# Side-chain changes in a minibinder against a bacterial mRNA interferase

The target was a bacterial mRNA interferase, a type of enzyme that cleaves messenger RNA.

Target sequence: MKRGEIWWVSLDPTQGSEIKKIRPCLVLTNDTLNRLRKTVFVVPLSTAAKSHPPITVEVVCQNKPAVAIVDQVRAVGKHRLKSKIEQSSVKTFTTVTKALSDILEIA

Its binding site combined a helix (T97 and L100 to L104), strand residues (F41 and V73 to A75) and loop residues, among them L28, L33, D71, E105 and I106. The binder was a helical protein of 68 residues.

Starting binder sequence: MSPEEFKRIADELENSPELMRKFESMSPEEFRELMRKYTAEMRAKGMNEDQIFDLGLVLYVRYIAANR

A model of the two together, with the target as the first chain:
Amino acid sequence: MKRGEIWWVSLDPTQGSEIKKIRPCLVLTNDTLNRLRKTVFVVPLSTAAKSHPPITVEVVCQNKPAVAIVDQVRAVGKHRLKSKIEQSSVKTFTTVTKALSDILEIA
Amino acid sequence: MSPEEFKRIADELENSPELMRKFESMSPEEFRELMRKYTAEMRAKGMNEDQIFDLGLVLYVRYIAANR
């Protein structure tokens, strides 16, 4: 997996609740860390959430509108990345990283 | 900074019990203030913007985890 890719990710919130936990997620960690570490950071996407920048931001996935839930960014084990959906557009990725920069006070 | 050193720092931040405890009691505004200080210090030391962002992301993920 590489930075900016969108993958189907198995998000196991706790114990025994696997059935509805596959979500599209945007990979945020750079390619070097993705190679060297056992975990990656991802931001889940939703079709149901509303945009409230910088916490949730409008993006595109599979040519359809979606919302990146930036404050649900999390570390996941690489084994949980099941299937690549696509490489995100520059606009989608930049929208998410700008939202994170705003949250992180990195101007 | 080498990629291996960067990974080591990221792993230390991600696995620090002391940082987790500090974040558990930190308000969102206190976290924002910490990030402003962090960013300013790292720029003054000459860290590049990509490294500042990537380490800042590690801190944010830990903060969210501590307040989940």

All structures and outcomes were computed, and none was measured experimentally. Every mutation was made in the binder, and each trial was built on and compared with the running best, initially the starting design.

## Trial 1: P3I+R43S+L57I

Binder P3, in helix 1, lay against target T32, while R43, in helix 3, grazed target I106. L57, in helix 4, contacted the target's L28, F41 and L100. With isoleucine, serine and isoleucine in their respective places, the design ranked worse and was set aside.

I3 still met target T32, but S43 had no steady partner and I57 lost target L100. Binder K7 and I64 also lost contacts with target R37 and D71, respectively. The cost could not be assigned to any one mutation.

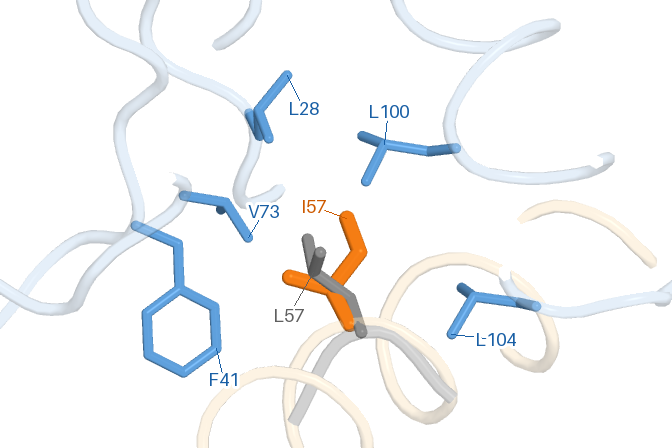
L57I is shown near target L28, F41 and L100, with the old side chain gray, the new one orange and target residues blue. The close-ups each come from a single predicted structure, whose polar contacts are dashed; the text goes by what most predictions agree on, which may be fewer bonds.

## Trial 2: D54F

D54, in binder helix 4, formed a salt bridge with target R3 and a hydrogen bond to target N30. Replacing it with phenylalanine was predicted to be neutral, and the running best stood.

The ring settled against the target's T29, L33, R37 and F41, while binder D50 took up a salt bridge with target R3. New packing and a substitute ion pair may have offset the lost polar interactions.

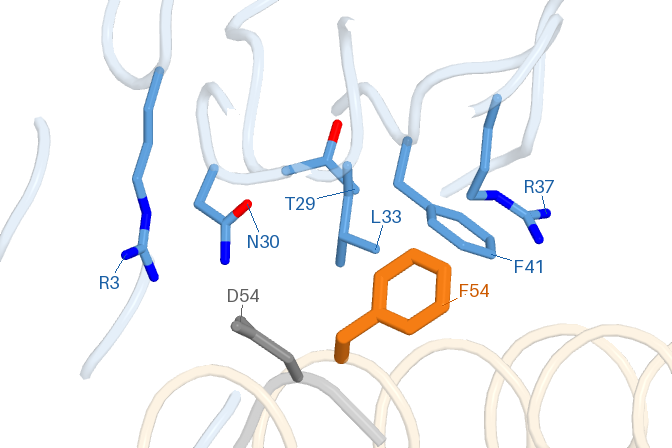
D54F is shown with target R3, N30, L33, R37 and F41.

## Trial 3: T39G+R43W+R68W

Binder T39 and R43, both in helix 3, lightly touched the target's final residues, T39 at L104 to I106 and R43 at I106. Binder R68, in the terminal loop, had no steady partner. Introducing a glycine and two tryptophans was strongly disfavored by the calculation, and the variant was dropped.

The binder could not be placed reliably, so no contacts explained the result. Glycine can destabilize a helix and tryptophan can crowd an interface, but neither effect was isolated.

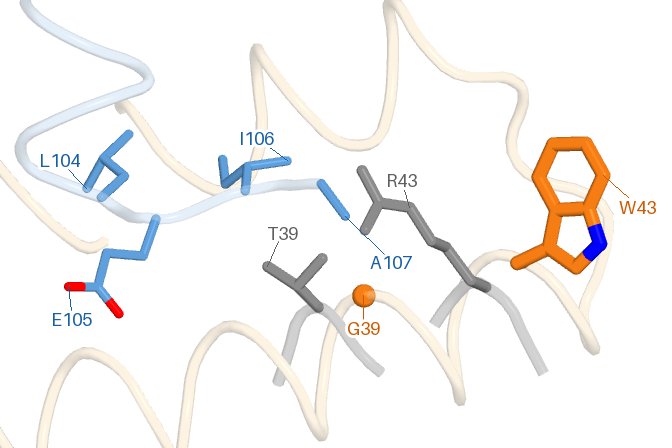
T39G and R43W are shown near target L104, E105 and I106.

## Trial 4: K7Q

K7, in binder helix 1, rested against target L36 and R37. Glutamine at this position ranked about the same and was not adopted.

Q7 kept both contacts and added a hydrogen bond to the backbone of target L36. A long, uncharged side chain apparently served as well as lysine, and the new bond brought no evident gain.

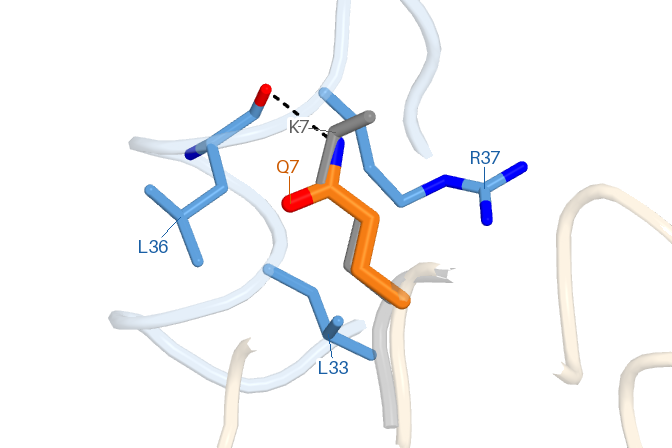
K7Q is shown beside target L33, L36 and R37.

## Trial 5: I64L

I64, late in binder helix 4, contacted target D71. The change to leucine was computed to be favorable and became the running best.

L64 had the same partner, so the contacts did not explain the gain. Leucine branches farther from the backbone and generally suits a helix better than isoleucine, which may have helped.

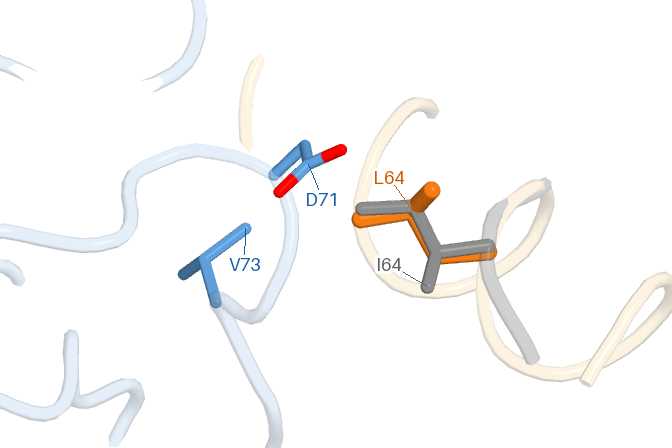
I64L is shown next to target D71 and V73.

## Trial 6: R68E

The binder's terminal R68 now lay near target R74, bringing like charges together. Reversing its charge with glutamate was predicted to be neutral, so arginine stayed.

E68 made no steady contact with the target. The repulsion had probably mattered little at a mobile, solvent-exposed chain end.

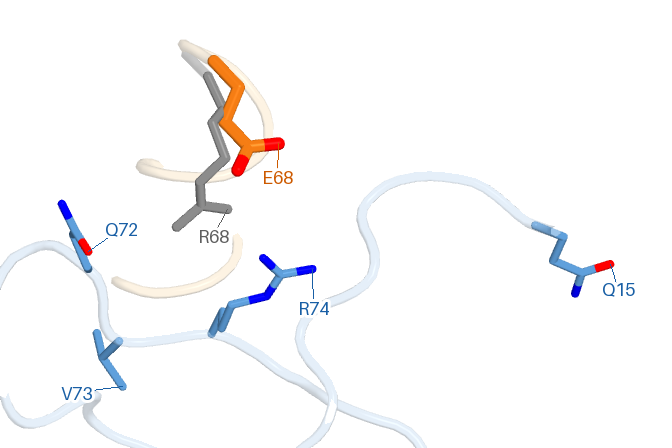
R68E is shown near target Q72, V73 and R74.

## Trial 7: Y60L

Y60, in binder helix 4, lay against a hydrophobic patch formed by target V73, L100, I103 and L104. Leucine in its place was predicted to be deleterious and was not kept.

L60 no longer reached target L100. Binder F31 also lost target L104, and binder L64 lost target D71. The smaller side chain probably could not span the patch as the aromatic ring had.

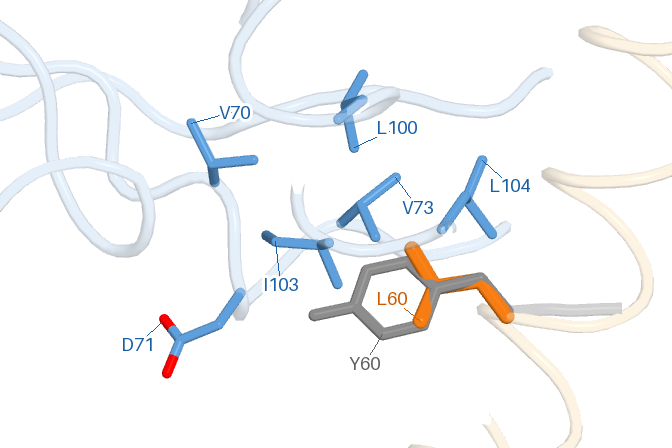
Y60L is shown among target V73, L100, I103 and L104.

## Trial 8: Y60I

The same tyrosine, covering target V73, L100, I103 and L104, was next changed to isoleucine. This design ranked far worse, leaving Y60 in place.

Of that patch, I60 retained only L104. In helix 3, M35 lost target L104 and R36 lost its salt bridge to target E105. New contacts from binder Y63 to target L104 and binder R68 to the target D71 backbone did not compensate. Both replacements suggested that hydrophobicity alone was insufficient, with isoleucine's branching near the backbone perhaps shortening its reach further.

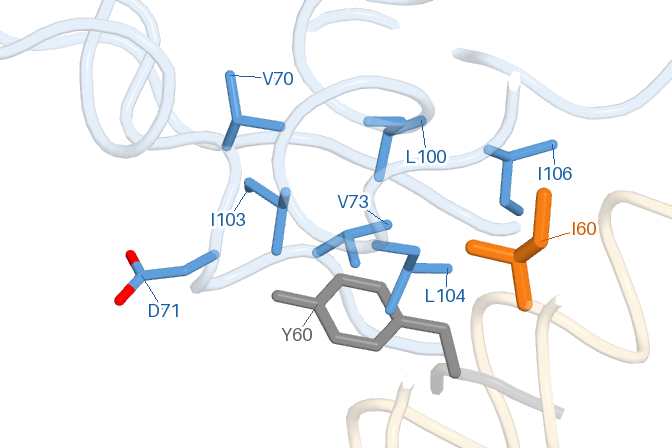
Y60I is shown with target V73, L100, I103 and L104.

## Trial 9: T39L+E49H+I52L

These binder positions surrounded target I106. T39 in helix 3 brushed it and neighboring E105, while in helix 4, E49 grazed it and I52 sat firmly against it. Substituting leucine, histidine and leucine, respectively, was computed to be unfavorable, and none was carried forward.

L39 gained packing with target I106, but H49 and L52 only skimmed it. Binder D54 gained target L33, whereas binder F31 and R36 lost packing with target L104 and E105. The bulkier L39 may have displaced its neighbors, although it was not tested alone.

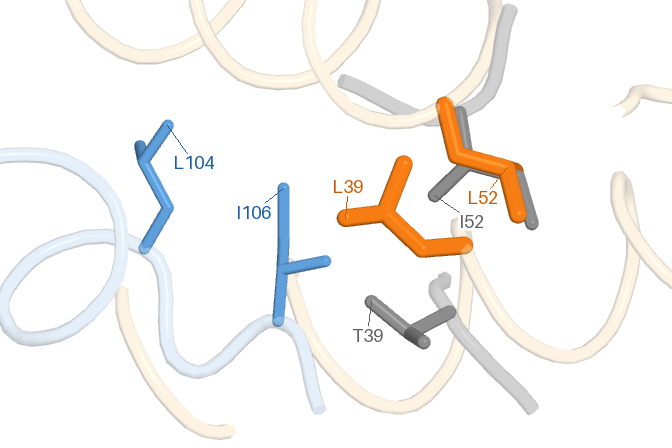
T39L and I52L are shown near target L104 and I106, with the old binder laid onto the new pose.

## Trial 10: L57I

Binder L57, which contacted target L28, F41 and L100, was now changed to isoleucine by itself. The mutation was predicted to be tolerated, with no gain, and leucine remained.

Of those partners I57 kept only F41, while binder F53 gained target S101. Some repacking therefore seemed acceptable. This cast suspicion on P3I or R43S in trial 1, though that design had lacked I64L.

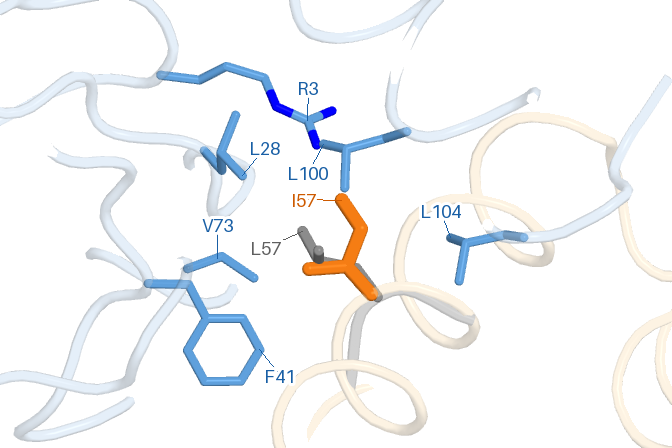
L57I is shown with target L28, F41 and L100.

## Trial 11: E14L

E14, in binder helix 1, formed a salt bridge with target R37. Leucine here was favored by the calculation and joined I64L in the running best.

L14 gave up the ion pair and lay against target F41. A nonpolar side chain plausibly suited the neighborhood of this ring better than a carboxylate, and exposed salt bridges often contribute little.

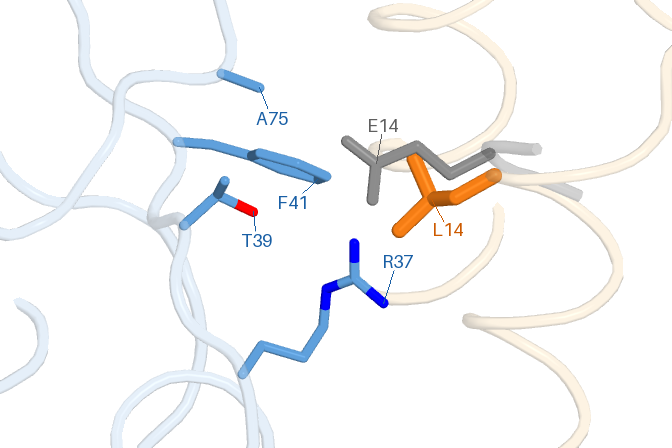
E14L is shown near target R37 and F41.

## Trial 12: V61S

V61, in binder helix 4, contacted the target's strand residues F41, V73 and R74. Serine was predicted to be severely damaging, and valine was retained.

S61 touched only F41 of that group. Binder D54 gained target L33 but lost its salt bridge to target R3, and binder K7 lost target L33. A small, polar side chain probably left the strand surface poorly covered.

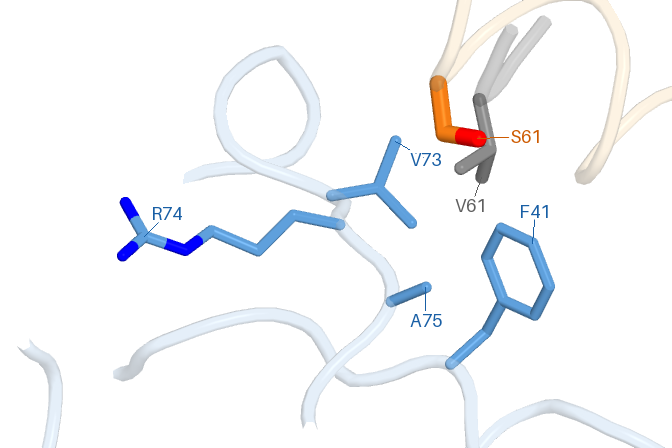
V61S is shown against target F41, V73 and R74.

## Trial 13: D50E

D50, in binder helix 4, had no steady target contact. Lengthening it to glutamate left the ranking essentially unchanged, and the mutation was not adopted.

E50 reached target R3 and formed a salt bridge. The cost of desolvating the charges and ordering a flexible side chain may have canceled the attraction.

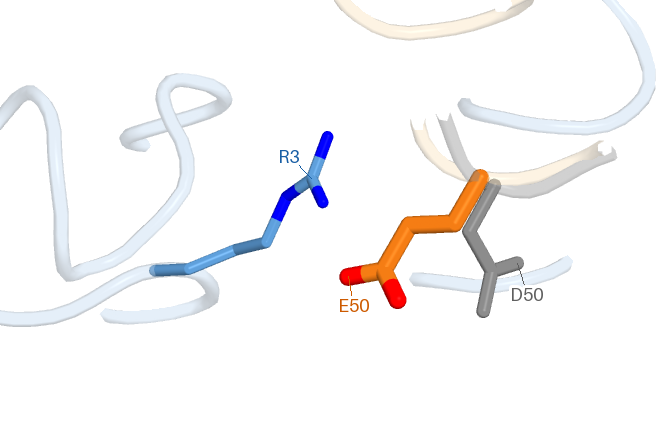
D50E is shown with target R3.

## Trial 14: E49H+I52L+L55I

In binder helix 4, E49 grazed target I106, I52 rested against it, and L55 had no steady partner. With histidine, leucine and isoleucine in their places, the design ranked better and became the running best.

H49 and L52 both pressed against target I106, while I55 stayed off the interface. Binder R32 gained a salt bridge and a backbone hydrogen bond with target D102, and binder M35 gained target E105. In helix 1, K7 lost target L33 and L36, and D11 lost its salt bridge to target R37.

A closer fit around the target's final residues may have outweighed those losses, but no single mutation could be credited. Trial 9 had shared E49H+I52L, yet differed in carrying T39L and lacking both L55I and E14L.

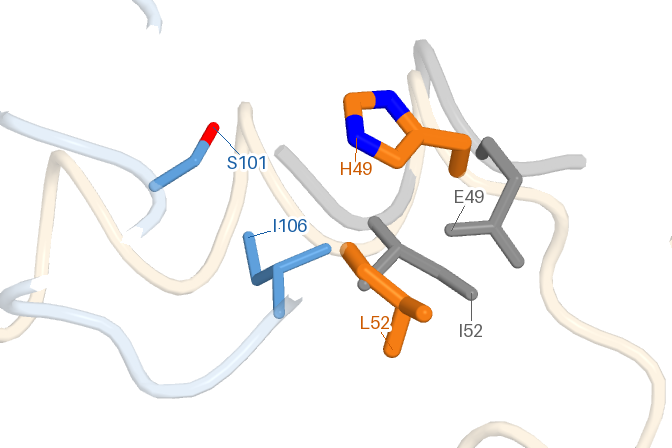
E49H and I52L are shown near target S101 and I106.

## Trial 15: K7A

Binder K7 now made only a glancing contact with target T32. Shortening it to alanine was disfavored by the calculation, so lysine stayed.

A7 met target L36, and binder P3, D11 and L14 regained contacts with target T32, R37 and F41, respectively. These gains did not explain the poorer result. The earlier tolerance of glutamine hinted that length mattered more than charge here.

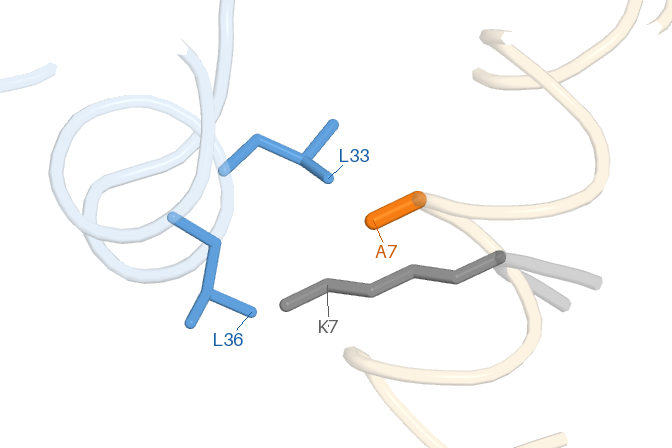
K7A is shown near target L33 and L36, with the old binder laid onto the new pose.

## Trial 16: F53T

F53, in binder helix 4, lay against target T97, L100 and I106. Threonine was computed to be highly unfavorable and was discarded.

T53 only skimmed target S101, L104 and I106, and binder R32 lost its salt bridge to target D102. The short, polar side chain probably left empty much of the space that the ring had filled.

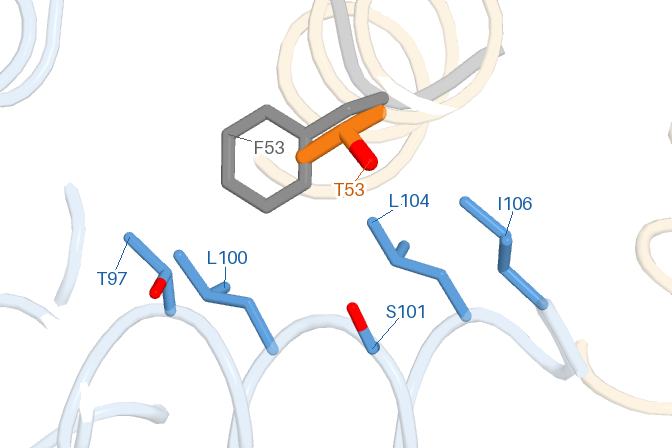
F53T is shown among target T97, L100, L104 and I106.

## The final design and what the target wants

The best design, from trial 14, carried E14L+E49H+I52L+L55I+I64L. It ranked far better than the start, and its interface was predicted with confidence.

Final binder sequence: MSPEEFKRIADELLNSPELMRKFESMSPEEFRELMRKYTAEMRAKGMNHDQLFDIGLVLYVRYLAANR

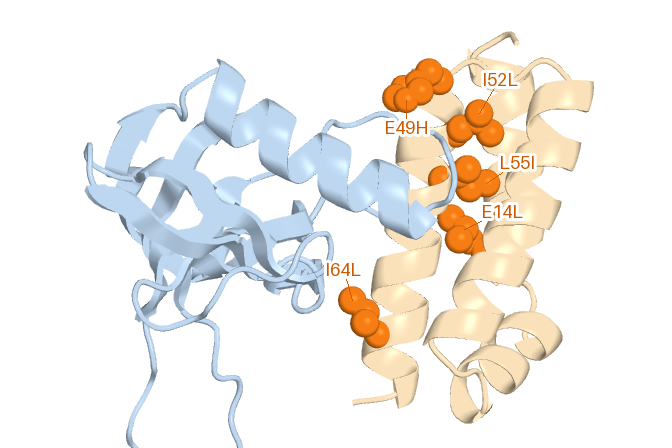
The final complex is shown with the target pale blue, the binder pale orange and side chains that differ from the start as orange spheres.

The predictions favored an interface carried by binder helix 4. They preferred aromatic rings at 53, against target T97, L100 and I106, and at 60, against target V73, L100, I103 and L104. Position 61 suited a compact hydrophobic residue facing the target strands, while 57 accepted leucine or isoleucine. Leucine was favored at 64 and at 14, although the contact of L14 with target F41 did not persist in the final model.

Binder helix 3 supported this core, with F31 and M35 against target L104, and R32 and R36 pairing with the acidic D102 and E105 region. Binder T39 and R43 formed hydrogen bonds to the target backbone at L104 and I106, beside the packing from binder H49 and L52.

The calculations argued against smaller side chains at binder positions 53, 60 and 61, and against alanine at 7. Every combination that altered T39 or R43 also ranked lower, though neither position was tested alone. An added peripheral salt bridge or hydrogen bond brought no predicted gain by itself, whereas shrinking the hydrophobic anchors consistently carried a predicted cost.